A phenylalanine on a β-strand, with a tyrosine and a valine for company, gives this site on the HLGFF motif protein from Kingella a hydrophobic patch for a nanobody to cover. The structures and binding effects described here are a prediction model's presumably reasonable guesses, and none has been measured.

Target sequence: MHYFSIADADGRHLGFLVMDAGENESGGQFALSIAEDAQEFPAALLKLAQNQDALFWQATPRGVNLNDGDGRLIGSIFEETLTLAGQRYLLQDLTGSL

Starting nanobody: EVQLQASGGGLVQPGGSLRLSCAASGITSDPIVVSWYRQAPGKQREVVATILGFGITFYQDSVEGRFTISRDMAKNTVYLQMNSLKPEDTAVYFCNALILEGRFRFYWGQGTQVTVSS

Structure prediction before any mutation:
Amino acid sequence: MHYFSIADADGRHLGFLVMDAGENESGGQFALSIAEDAQEFPAALLKLAQNQDALFWQATPRGVNLNDGDGRLIGSIFEETLTLAGQRYLLQDLTGSL
Amino acid sequence: EVQLQASGGGLVQPGGSLRLSCAASGITSDPIVVSWYRQAPGKQREVVATILGFGITFYQDSVEGRFTISRDMAKNTVYLQMNSLKPEDTAVYFCNALILEGRFRFYWGQGTQVTVSS
């Protein structure tokens, strides 16, 4: 299980990306848990966080692809950047940070 | 079936304290992410505090230093200790859990009302 915090460009914490590590770590399921500040909730993240359908990730030579339950590409991860629904966010790996 | 039961709300004066509880039943694995949300009348639901499966916590800026989220693994219960309560904390509070049971699923508890009024 891999945990990432999601932040906007200003470093404001928005929520978490949680990835099932999968058996060979080449792909699996993911989920978004939104920890929005009181000001404004990003609509794209809210829509995905409310989705009960399975969401999938897959490792590629160029990074990680994020797909919906129908196999449509909905985002990607490259280095510390999450692109989701056409918006870019900062990721911080929290796995093993205890 | 997985069920979350939120409780512990009530009426309290400004500066007072309350402890909310979110008890999980029917689970086959420990919750991966547990969050407390709140919704005031006429406002959108917002996240207040979150605890991850390995114990890291996150807080909304407006409650940091006043609220503490914690977990009792033996009771499958997550707590929200709310201190130094203000009228602006008045809302219905909900717990939400992310659980992996074949696939990731979110579960919501019923709300518990918190009212901070003199």

Numbering runs sequentially along each chain and follows no antibody scheme. At the start, the binder's CDR2 covers that phenylalanine, Phe16, along with target Tyr3, while CDR3 lies across target Val18 and the strand from Gln29 to Ser33. Each candidate is made from the baseline, the best design so far.

## F106H in CDR3

Following F106H, the target is predicted to be bound far better than by the starting design. Binder Phe106 rests against target Ala31 and Ser33. Histidine keeps the Ser33 contact and adds a hydrogen bond to the backbone of target Leu32, so this strand probably favors a ring that can also satisfy a polar group. The swap is carried forward.

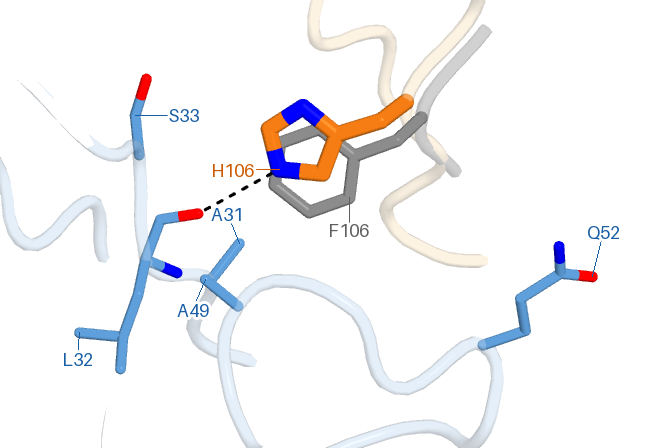
F106H beside target Ala31, Leu32 and Ser33, with the old side chain gray, the new one orange and target residues blue. Only one of the repeated predictions is pictured each time, with dashes for its possible hydrogen bonds; only those that persist from model to model count as bonds in the text.

## F58E in CDR2

The binder with F58E is expected to underperform the baseline. Binder Phe58 touches target His13, Phe16 and Leu94, whereas glutamate reaches only His13 and Phe16, and binder Phe54 also loses Leu94. A carboxylate is probably a poor neighbor for the electron-rich Phe16 ring. The baseline stands.

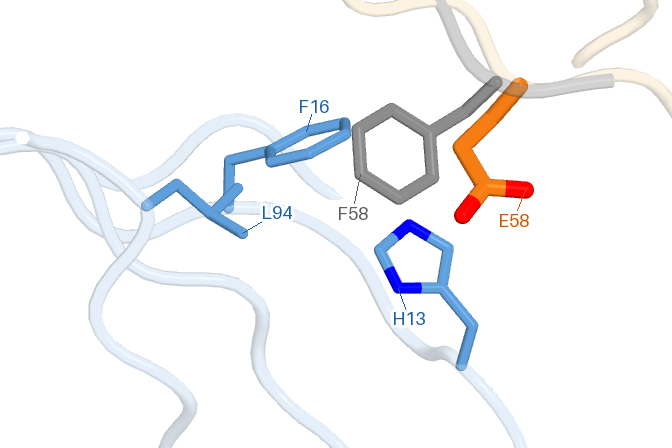
F58E with target His13, Phe16 and Leu94.

## T50S in CDR2

T50S, compared with the baseline, is predicted to reduce affinity. Serine meets target Phe16 as threonine does, and binder Val33 now joins it, but binder Ile32 loses target Met1 and binder Phe54 loses target Leu94. Threonine's methyl group may help seat the surrounding loops, and Thr50 stays.

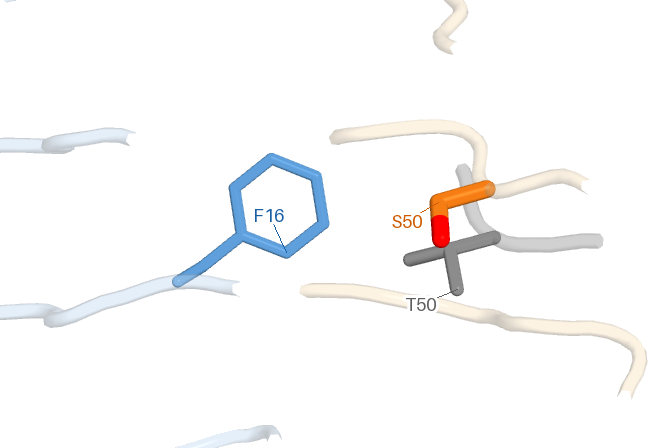
T50S next to target Phe16.

## F58M with L100V

With F58M and L100V, the modelled binding is worse than the baseline's. Met58 keeps target His13 and Phe16 but gives up Leu94. In CDR3, the shorter Val100 loses leucine's contact with target Asp20, and in CDR1, Ile32 comes off target Val18. Thinner packing plausibly explains the decline, though neither swap can be blamed alone. Both are dropped.

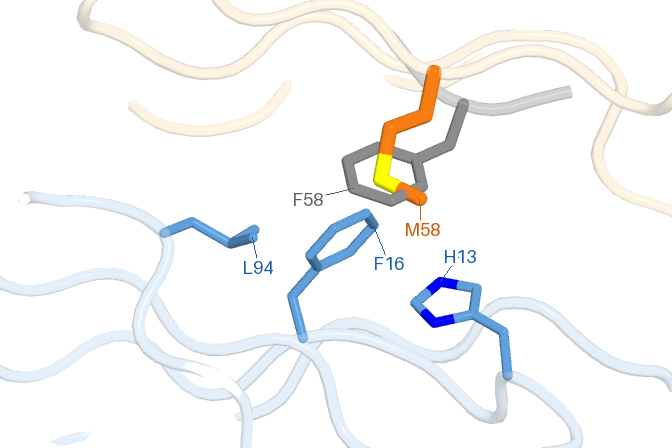
F58M among target His13, Phe16 and Leu94.

## L52M in CDR2

The binder with L52M roughly matches the baseline in predicted binding. Methionine lies against target Tyr3 and Phe16 just as leucine does, although binder Phe54 slips off target Leu94. These aromatic rings seem to accept either nonpolar chain. With no clear gain, Leu52 remains.

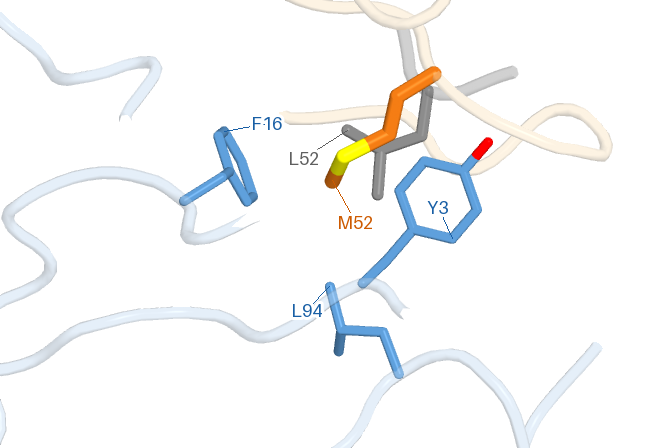
L52M with target Tyr3, Phe16 and Leu94.

## F54Y in CDR2

F54Y is predicted to leave affinity about where it is. Binder Phe54 contacts target Tyr3, Leu94 and Leu98, while tyrosine finds no lasting partner. Elsewhere, binder Glu46 picks up target Asp37. Either that compensates or the phenyl ring contributes little to begin with. The baseline is unchanged.

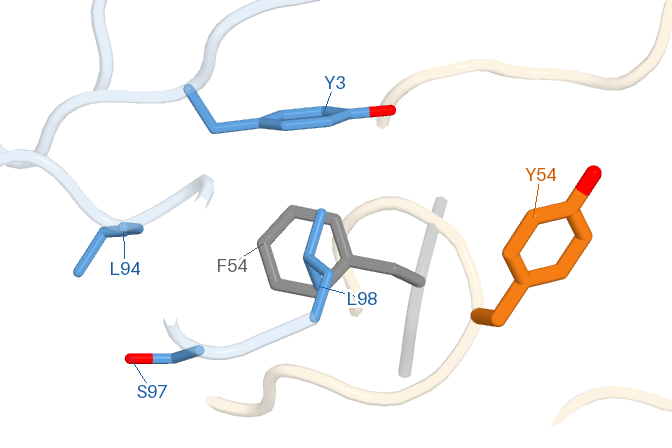
F54Y with target Tyr3, Leu94, Ser97 and Leu98.

## L52H in CDR2

Following L52H, the target is expected to be bound far worse than by the baseline. Leucine sits against target Tyr3 and Phe16, but the histidine candidate cannot be placed reliably, so there are no new contacts to read. Burying a polar imidazole against those rings could be costly. The swap is discarded.

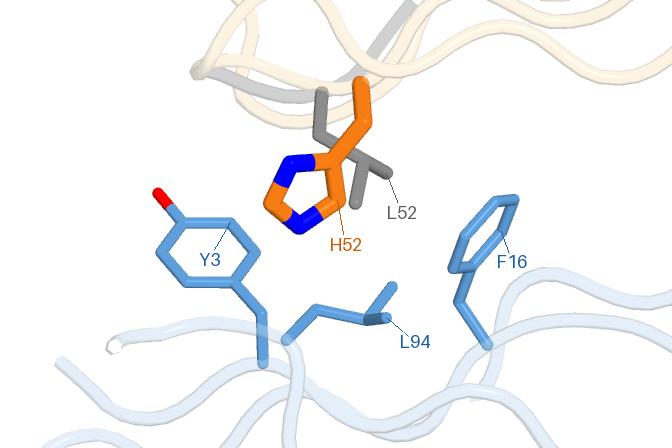
L52H with target Tyr3, Phe16 and Leu94.

## F54N in CDR2

The binder with F54N is predicted to outbind the baseline. Asparagine stays against target Tyr3 and trades the ring's packing with target Leu94 and Leu98 for a hydrogen bond to the Leu94 backbone. The binder's own Leu98 loses target Val18. The target's C-terminal loop apparently rewards a small polar partner more than a large greasy one, and this candidate becomes the baseline.

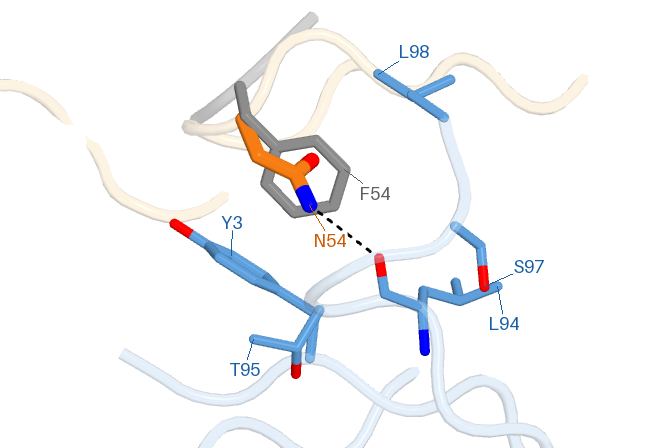
F54N beside target Tyr3, Leu94, Thr95 and Leu98.

## I56V with F58R

I56V and F58R together are predicted to enhance affinity over the baseline. Val56 touches target Ser97 in place of isoleucine's partners, Leu94 and Leu98. Arg58 gives up phenylalanine's contacts with target Ser5 and Leu94, keeps His13 and Phe16, and hydrogen-bonds to His13. Binder Asn54 also gains a bond to the backbone of target Thr95.

Arginine can lie along a ring while donating a hydrogen bond, which may suit this spot, but the credit belongs to the pair. Both swaps are carried forward.

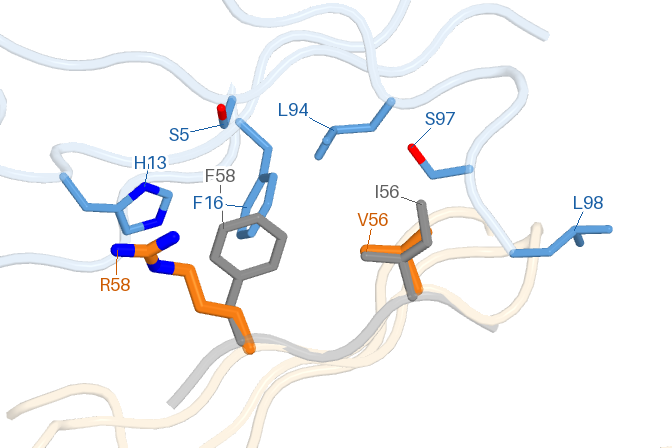
I56V and F58R with target His13, Phe16, Leu94, Ser97 and Leu98.

## N54L in CDR2

After N54L, the target is held less well in the model than by the baseline. Leucine touches target Tyr3 and Thr95 but cannot make asparagine's hydrogen bonds to the Leu94 and Thr95 backbone. The side chains are similar in size, which points to the amide as the useful feature. Asn54 stays.

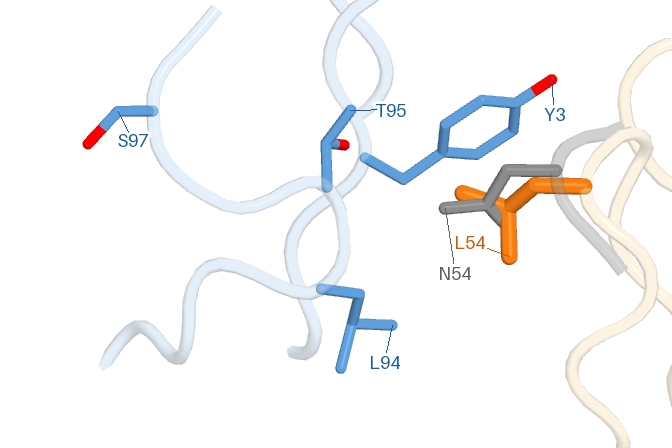
N54L near target Tyr3, Leu94 and Thr95.

## V33A with R103E

The binder with V33A and R103E falls far short of the baseline in predicted binding. In CDR1, alanine loses valine's contact with target Ser33. In CDR3, Glu103 rests on target Ala54 and lacks arginine's hydrogen bond to the Gln52 backbone. A new contact between binder Gln44 and target Ala38 seems little compensation. Either loss could dominate, and neither swap is kept.

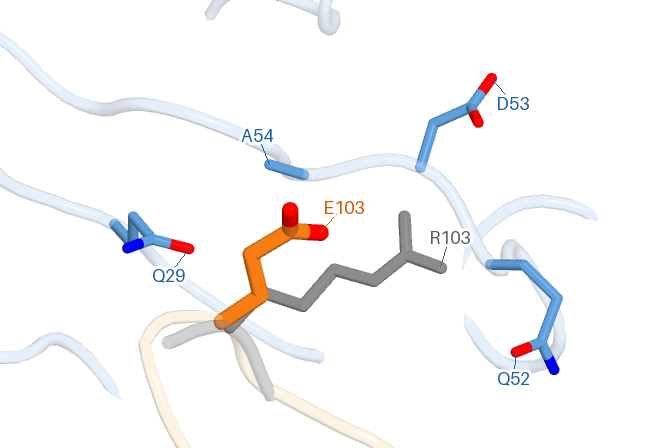
R103E with target Gln29, Gln52, Asp53 and Ala54.

## N54D in CDR2

N54D, compared with the baseline, is predicted to lower affinity. Aspartate retains target Tyr3 but loses the backbone bonds to Leu94 and Thr95. It has nearly asparagine's shape without the NH2 group, which suggests that this position needs a donor for backbone carbonyls. The added charge may also hurt. The baseline holds.

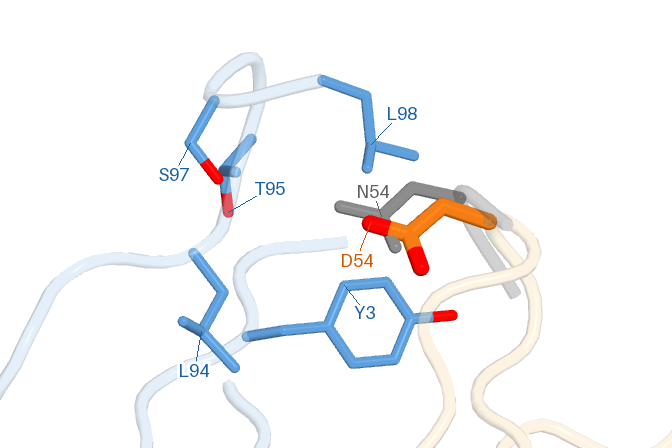
N54D near target Tyr3, Leu94 and Thr95.

## F104V in CDR3

Following F104V, binding is expected to be weaker than the baseline's. Binder Phe104 spans target Met1, Val18, Asp20, Gln29, Phe30 and Ala31, of which valine reaches only Ala31. Binder His106 switches its backbone bond from target Leu32 to Ala49, binder Tyr37 loses its bond to target Ile34, and binder Ile32 leaves target Tyr3. The large ring probably positions much of the interface, and it is retained.

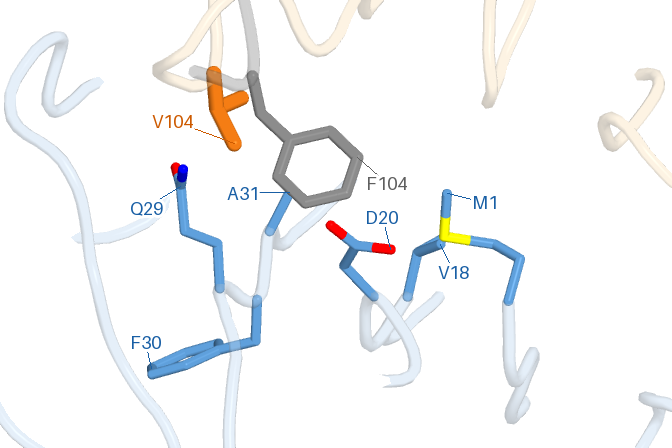
F104V amid target Met1, Val18, Asp20, Gln29, Phe30 and Ala31.

## T50I in CDR2

The binder with T50I is predicted to underperform the baseline by a wide margin. Both side chains touch target Phe16, so the contacts do not explain the drop. Since serine also fares worse, the site may need both threonine's size and its hydroxyl. Thr50 is kept.

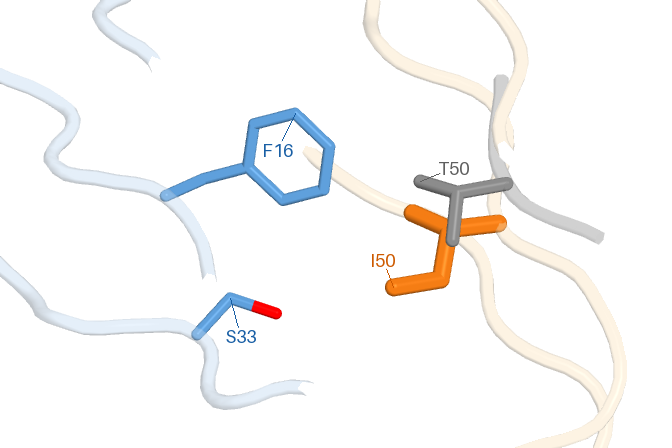
T50I with target Phe16 and Ser33.

## S35L with V56A

S35L with V56A is computed to reduce affinity relative to the baseline. Binder Ser35 only grazes target Ser33, and the bulkier leucine merely brushes Ser33 and Ile34. Ala56 exchanges valine's contact with target Ser97 for a faint one with target Leu98. The pair seems to give up packing without replacing it, and is set aside.

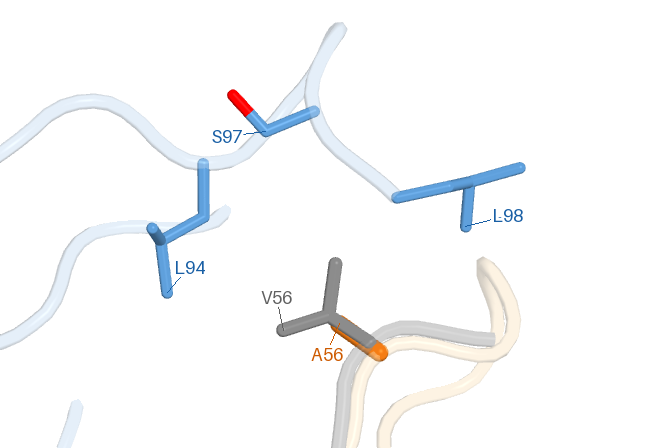
V56A near target Leu94, Ser97 and Leu98.

## N54P with V56I

Following N54P and V56I, the target is predicted to be bound worse than by the baseline. Proline keeps target Tyr3 but loses the backbone bonds to Leu94 and Thr95. Isoleucine touches target Leu94 where valine touches Ser97, and binder Leu98 regains target Val18. The missing bonds are a likely cause, though the swaps are not tested separately. Neither is adopted.

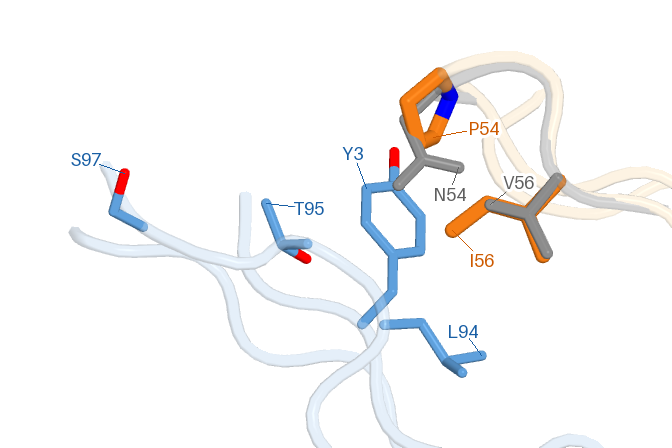
N54P and V56I with target Tyr3, Leu94, Thr95 and Ser97.

## What the target wants

The best design carries F54N, I56V, F58R and F106H. It is predicted to bind far better than the start, and its interface is modelled with confidence.

Final nanobody: EVQLQASGGGLVQPGGSLRLSCAASGITSDPIVVSWYRQAPGKQREVVATILGNGVTRYQDSVEGRFTISRDMAKNTVYLQMNSLKPEDTAVYFCNALILEGRFRHYWGQGTQVTVSS

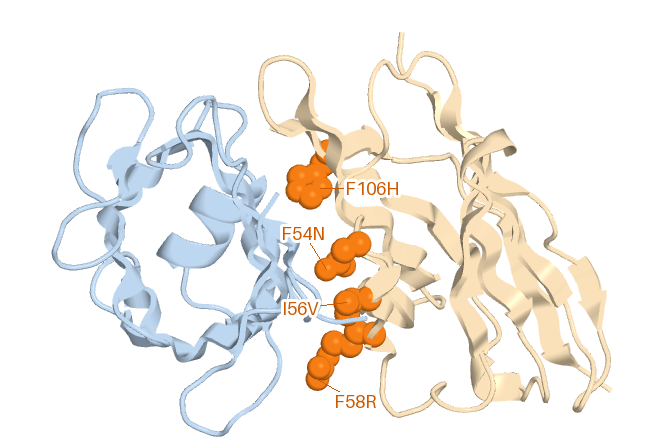
The final complex, with the target pale blue, the binder pale orange and the side chains changed from the start as orange spheres.

The predictions favor a closely fitted hydrophobic center. On the binder, that means Thr50 against target Phe16, leucine or methionine at 52 against Tyr3 and Phe16, and the large ring of Phe104 over Val18 and Ala31.

Around that center they favor hydrogen bonds, especially to the target's backbone: binder His106 to Leu32, and binder Asn54 to Leu94 and Thr95. Binder Arg58, which bonds to target His13, is supported only together with Val56, and the case for keeping binder Val33 and Arg103 is likewise a joint one.

In the binder, the predictions argue against serine or isoleucine at 50, histidine at 52, an acid at 54 or 58, a nonpolar replacement for Asn54, and trimming Phe104 to valine.